Side-chain requirements for a minibinder against PhoB

A binder for this site on PhoB, the phosphate regulon transcriptional regulatory protein from Roseobacteraceae, must cover a hydrophobic patch while accommodating the charged groups around it. Nonpolar side chains from a helix and a neighbouring loop lie close to several carboxylates, which are costly to bury without a polar partner.

Target sequence: MYRILHVEDDDDIREICRISFDFAGLTDVVQCHDAFSALEVCDDHEPDLLLLDQMMPGMNGMELLAELRKKPAYQDVPAVFFSALSQESERDEMMRSGAIDIISKPFDPMTLGEKIWKFFET

Starting design, a 70-residue minibinder: SLEDIIRLARHLAERFVPSEKREEVEELIEELEKAEEDELSEEEIKRLSDKLSEIFIALEVLYYEKRRNQ

Modelled complex:
């Protein structure tokens, strides 16, 4: 069973994602409401995929990824950001930070699970 | 599968669809259930599914706007 660490500060969006993950059979998901909560639990888990919202108060997604990358267990874990893409330079910055892809917000909850599964198929 | 799509749409609709969109979403879900029963074309199933996706994406925008305004 693949393990996912999902970080999203909006309670409603986090629950929409939970429902989408459950229906896709992605059931080993730890969801955190902010970057600091994710850092508190990350040593207890070894996720196979990081799903990080970029725009979060306090510490954003790229900053969280940089902190996680300091830990040996997280150096090679693939990361995907959720972001409202407004400029190509923002996309380039997120990709250079080490992400393997970016999921545009708003996203389609009807297809989210399939999109996540594709990250594991290779 | 179509059955899984219908189940997901119903769960999202029960939880997140406001009253002003409820009739529209329920009609689309009912059309998908009818297509499953009648085994209608893949094109029609895709069209109905795409319409549901458009509605749920639009609802997501509304949730983001509510958060920003608070």
């Amino acid at each position: 069973m693949y393990r996912i660490l999902h970080v999203e500060d909006d309670d409603d969006i986090r629950e929409i994602c939970r429902i989408s993950f459950d229906f896709a059979g992605l059931t080993d998901v730890v969801q955190c409401h902010d970057a600091f909560s994710a850092l508190e639990v990350c040593d207890d888990h070894e996720p196979d995929l990081l799903l990080l919202d970029q725009m979060m108060p306090g510490m954003n997604g790229m900053e969280l990824l940089a902190e996680l990358r300091k830990k040996p267990a997280y150096q090679d874990v693939p990361a995907v950001f959720f972001s409202a893409l407004s400029q190509e330079s923002e996309r380039d910055e997120m990709m250079r930070s080490g992400a393997i892809d970016i999921i545009s917000k708003p996203f389609d909850p009807m297809t989210l699970g399939e999109k996540i599964w594709k990250f594991f198929e290779t | 599968s179509l059955e899984d799509i219908i189940r997901l749409a119903r769960h999202l609709a029960e939880r997140f669809v406001p009253s002003e969109k409820r009739e529209e979403v329920e009609e689309l879900i009912e059309e998908l259930e009818k297509a499953e029963e009648d085994e209608l074309s893949e094109e029609e199933i895709k069209r109905l599914s795409d319409k549901l996706s458009e509605i749920f994406i639009a609802l997501e925008v509304l949730y983001y706007e509510k958060r920003r305004n608070q």

The binder's helix 1 lies mainly against target I19, F23 and M110, while helix 3 follows the target loop from K105 to M110 and extends toward target D10. All structures and changes in binding described here are computed, and none has been checked by experiment. Substitutions are always in the binder, and each mutant is built on and compared with the best design so far.

The first mutant, F56L/I57F, alters neighbours in helix 3: F56 rests on target P109 and M110, and I57 on target P106 and D108. The pair is likely a setback for binding. No reliable bound structure emerges, so neither the new contacts nor the responsible substitution can be identified.

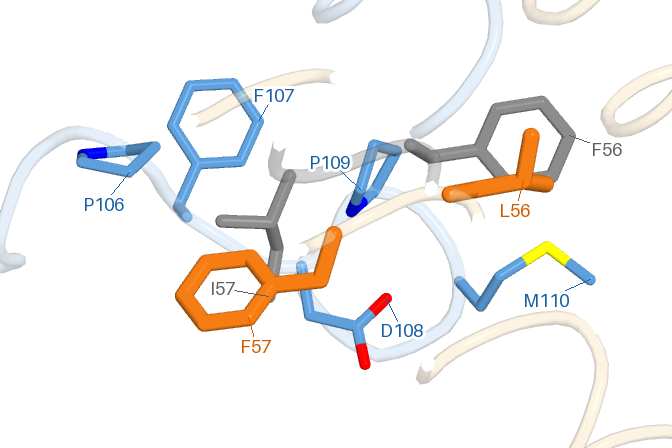
F56L/I57F beside target P106 to M110, with old side chains in gray, new ones in orange and target residues in blue. Dashes in these pictures mark polar contacts in a single prediction; the text follows the consensus of the predictions, so the two can differ.

A9V/R15H changes an alanine touching target M110 and an arginine that forms a salt bridge with target E15 near the like charge of target R18. Incorporating both is predicted to reduce affinity. The binder's placement is again uncertain; crowding at position 9 and loss of the salt bridge are both possible causes.

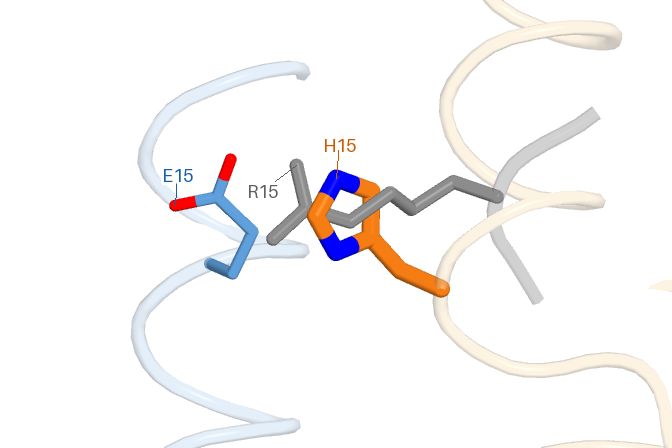
R15H and target E15.

I5T replaces a helix 1 isoleucine that only grazes target M110. Under I5T, predicted affinity goes up, and the substitution is kept. Threonine is just as peripheral, and binder Y64 loses contact with target I13, so the contacts do not explain the gain.

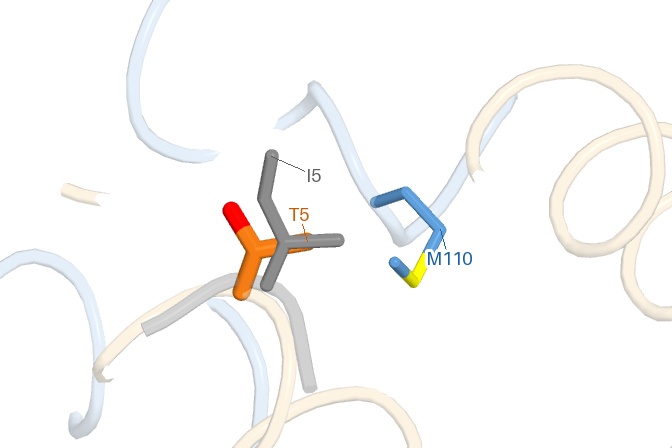
I5T and target M110.

L8A shortens a helix 1 leucine lying among target I19, F23 and M110. The binder ends up binding worse in the model. Alanine reaches only F23, and although binder L12 now meets target I16, the hydrophobic patch is probably left underfilled.

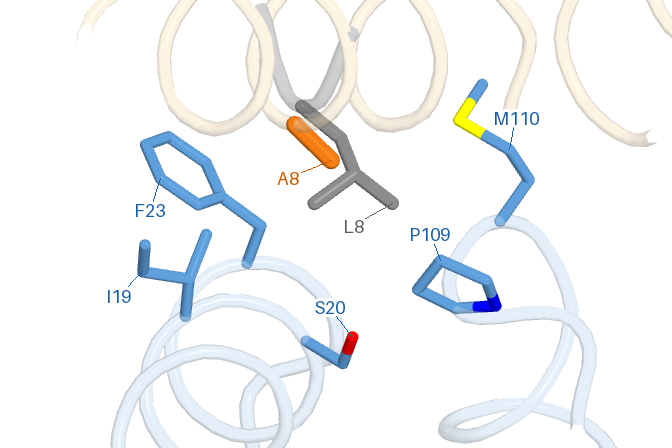
L8A with target I19, F23 and M110.

In D4I/E60Q, the helix 1 aspartate scarcely reaches target F23, while the helix 3 glutamate lies against target I13, P106 and F107 and hydrogen-bonds to the F107 backbone. The computed call is better binding, and both substitutions are carried forward. I4 settles against F23, and Q60 preserves the glutamate's contacts. Added nonpolar contact and removal of a partly buried charge could each help, but their effects cannot be separated.

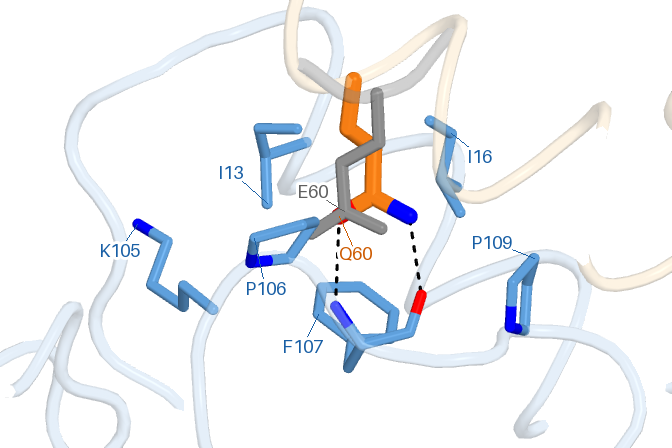
E60Q with target I13, P106 and F107.

F16L removes a helix 1 ring that spans target D12, E15 and I16. For binding it is likely a wash, and F16 stays. Leucine retains only I16, but binder L12 gains target M110 and binder R15 forms a salt bridge with target D12, which may compensate.

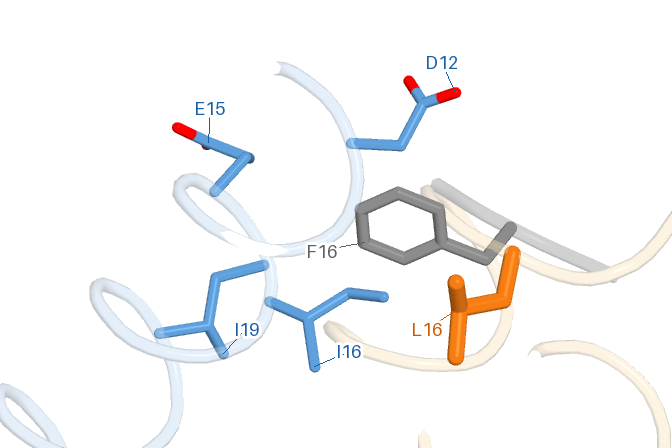
F16L with target D12, E15 and I16.

L8V returns to the leucine between target I19, F23 and M110. Incorporating it is expected to reduce affinity sharply. Valine holds F23 and M110 but misses I19, while binder L52 gains contact with M110. As with alanine, a shorter side chain seems unable to span the patch.

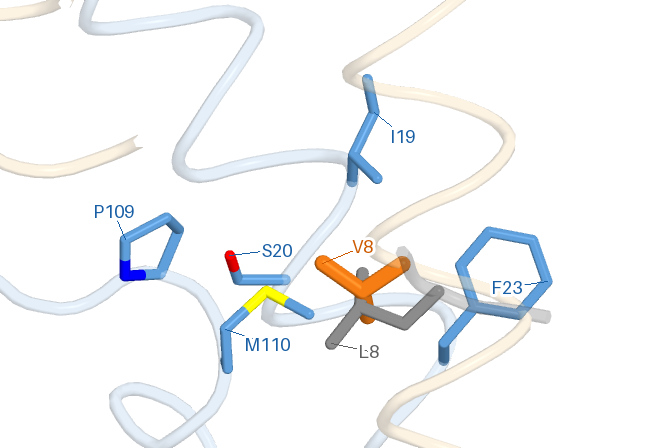
L8V with target I19, F23 and M110.

I57H/Q60M replaces the isoleucine on target P106 and D108 and the glutamine bonded to the target F107 backbone. Under this pair, modelled affinity goes down. H57 adds a hydrogen bond to the P106 backbone, whereas M60 lies against target I16, F107 and P109 without the bond to F107. That loss may outweigh the new contacts, though either substitution could be responsible.

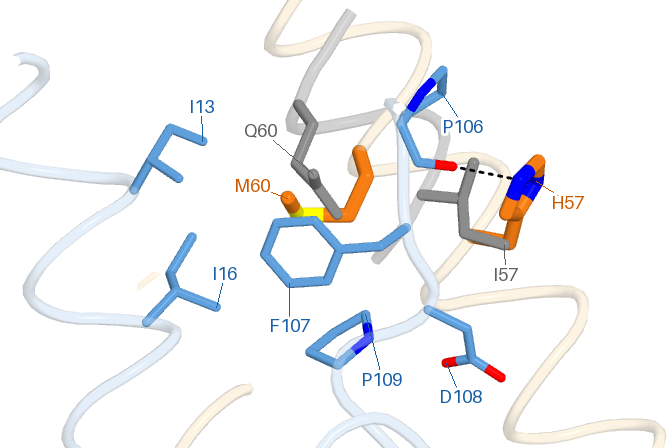
I57H/Q60M with target I16, P106, F107, D108 and P109.

A9I enlarges the helix 1 alanine beside target M110. The binder is predicted to end up binding far worse. Isoleucine still touches M110, but binder F56 no longer does, suggesting that the added bulk disrupts the fit around the methionine.

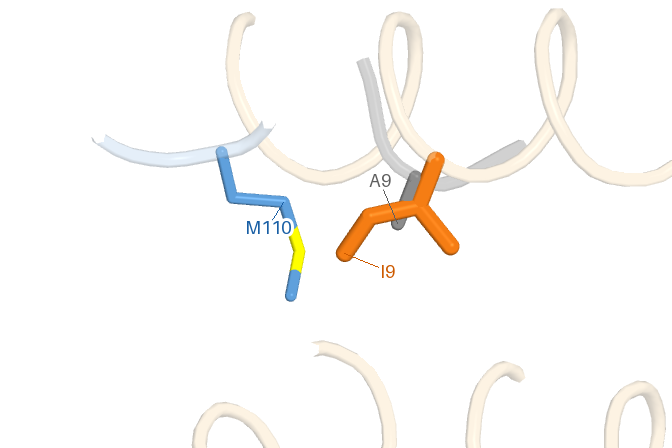
A9I and target M110.

R7T/F16Y alters two helix 1 residues, the arginine lying along target F23 and the phenylalanine over target D12, E15 and I16. The predicted call is weaker binding. Both replacements keep the same partners, so the contacts offer no explanation and neither substitution can be singled out.

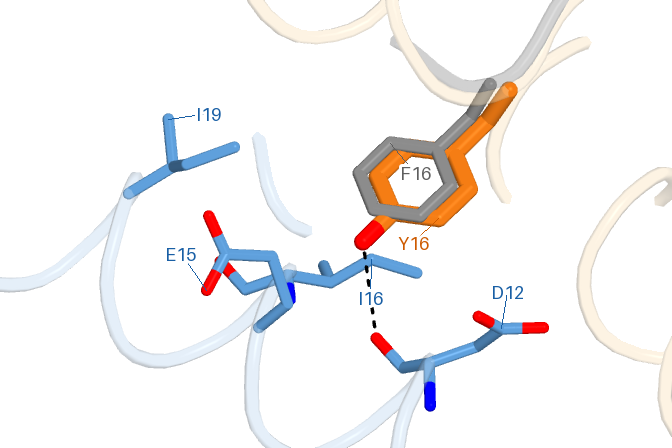
F16Y with target D12, E15 and I16.

Y63H exchanges a helix 3 tyrosine that by now only brushes target D12. It is likely an improvement in binding and joins the best design so far. Histidine hydrogen-bonds to target D10 and nestles against D10, D12 and I13, while binder F16 gains target I19. The smaller polar ring appears better placed to pair with this acidic edge.

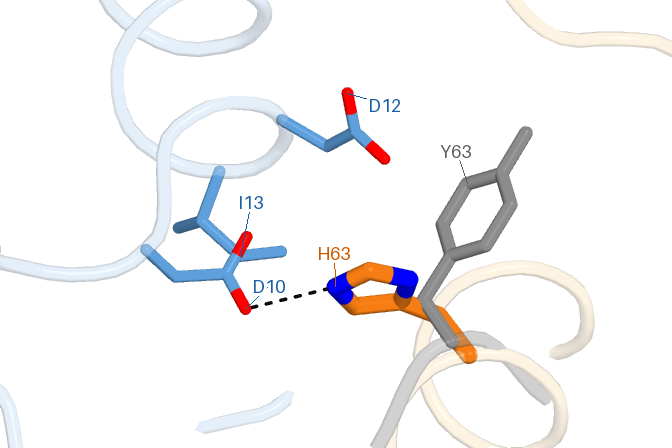
Y63H with target D10, D12 and I13.

L8A is next made in the design carrying H63, where the leucine still contacts target I19, F23 and M110. Incorporating it is predicted to reduce affinity greatly. Alanine again retains only F23 and binder L12 gains target I16, while binder F16 loses I19. The stronger background evidently cannot make up for the missing leucine.

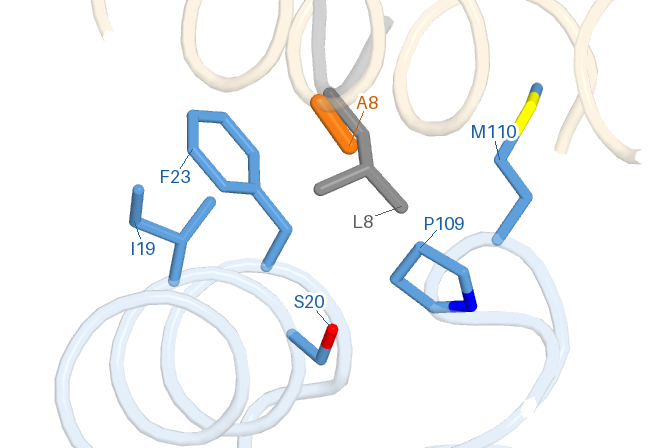
L8A with target I19, F23 and M110.

R67Y replaces the arginine near the end of helix 3 that forms a salt bridge with target D10. Under R67Y, computed affinity goes down. Tyrosine makes no persistent contact with the target, consistent with a need for a long, positively charged side chain here.

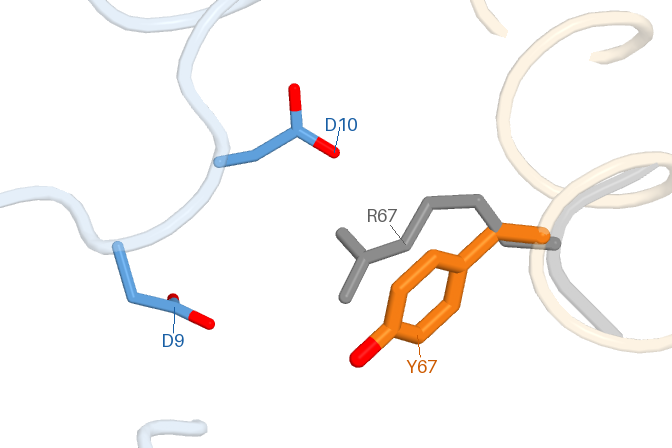
R67Y with target D9 and D10.

L52W enlarges a helix 3 leucine in marginal contact with target M110. The binder ends up binding much worse in the prediction. Tryptophan finds no lasting partner on the target, binder R7 and L8 lose target F23, and L8 also loses M110. R7 moves toward target I19 and the like charge of R18, suggesting that the large ring displaces helix 1.

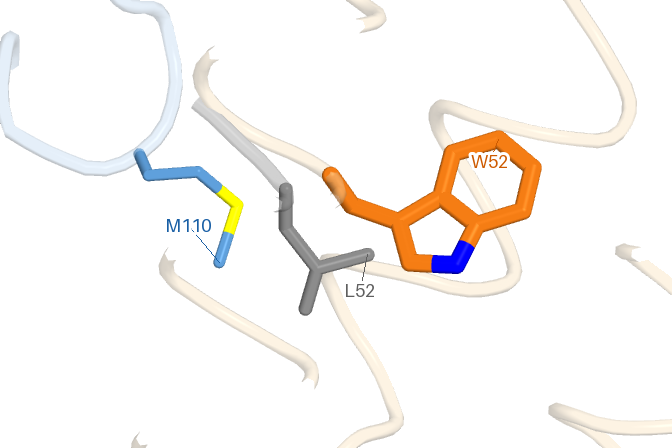
L52W and target M110.

S53H changes the helix 3 serine that hydrogen-bonds to target D108. The computed call is poorer binding. Histidine keeps that bond and presses against D108 and M110, but binder I4, L8 and A9 lose target F23, I19 and M110, respectively. The extra bulk seems to be accommodated at the expense of helix 1.

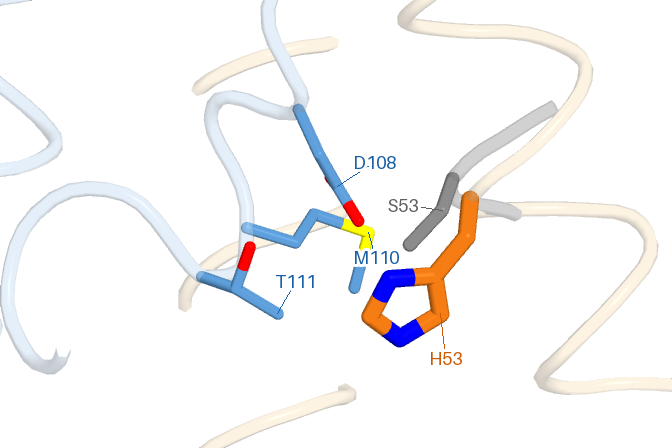
S53H with target D108 and M110.

L8F puts an aromatic ring in place of the leucine on target I19, F23 and M110. It is likely a setback for affinity. Phenylalanine keeps these partners and adds target S20 and P109, yet binder I4 loses F23. Together with the smaller replacements, this suggests that fit matters more here than the extent of contact.

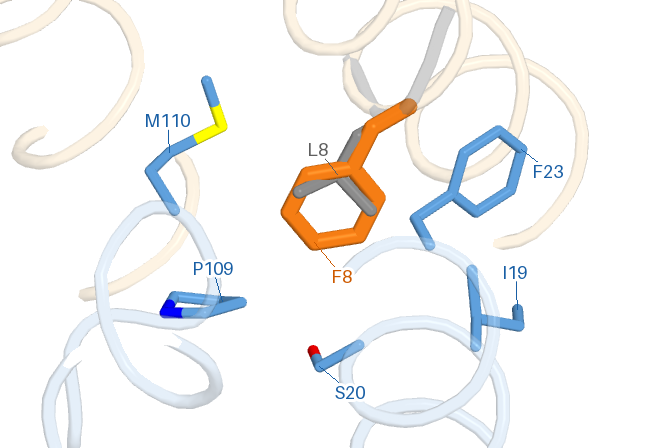
L8F with target I19, S20, F23, P109 and M110.

A9D introduces a carboxylate at the alanine touching target M110. Incorporating it is expected to reduce affinity markedly. Aspartate still meets M110, while binder F16 loses target I19. As with isoleucine, there may be too little room, and a charge against methionine probably adds a desolvation cost.

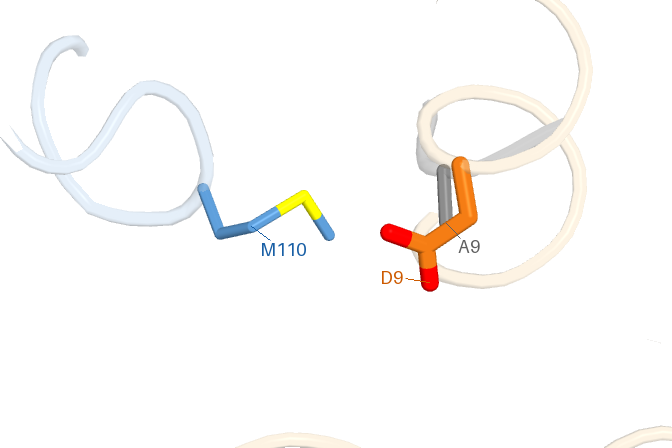
A9D and target M110.

I4V/Q60N shortens both the isoleucine on target F23 and the glutamine that touches target P106 and bonds to the F107 backbone. Under this pair, predicted affinity goes down steeply. Both replacements keep their contacts, but binder Y64 loses target I13 and its hydrogen bond to target K105, and binder R67 trades its salt bridge with target D10 for one with target E8. Helix 3 may shift to let the shorter amide reach, although a contribution from I4V cannot be excluded.

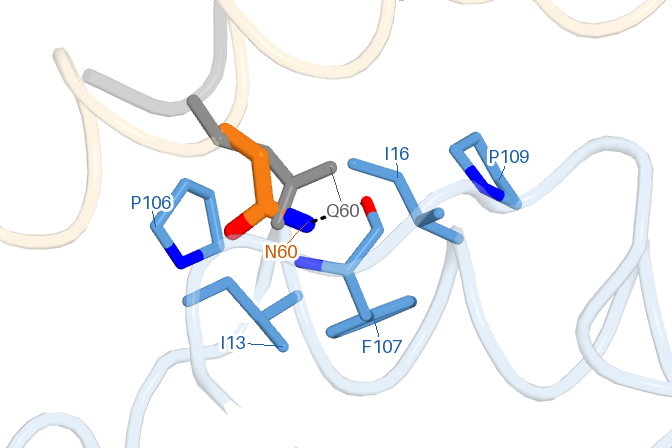
Q60N with target I13, P106 and F107.

The best design overall carries D4I/I5T/E60Q/Y63H. It is predicted to bind far better than the starting design, with a confidently modelled interface.

Final design: SLEITIRLARHLAERFVPSEKREEVEELIEELEKAEEDELSEEEIKRLSDKLSEIFIALQVLHYEKRRNQ

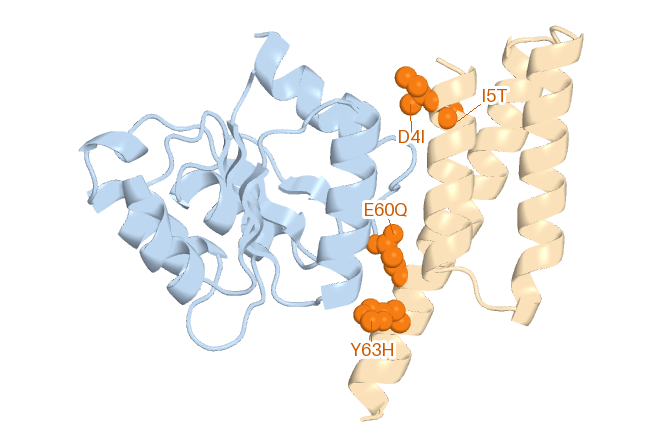
The final complex, with the target in pale blue, the binder in pale orange and side chains that differ from the start as orange spheres.

The predictions favor a closely fitted hydrophobic centre on this target. Binder position 8 is best served by leucine across target I19, F23 and M110, and position 9 by alanine beside M110. Binder I4, R7 and H11 flank target F23, while F56 and I57 cover the target's proline-containing loop, although none of these was varied alone. Position 16 accepts phenylalanine or leucine, and the peripheral position 5 prefers threonine to isoleucine.

Around this centre, the predictions favor polar side chains of suitable reach: serine at 53 for target D108, histidine at 63 and arginine at 67 for target D10, and, on evidence from paired substitutions only, glutamine at 60 for the target F107 backbone. Binder R15 and Y64 complete the rim by pairing with target E15 and K105. The predictions argue against shrinking or enlarging L8, adding bulk near target M110 at binder positions 9, 52 or 53, placing an acid at position 9, and giving up the salt bridge at position 67.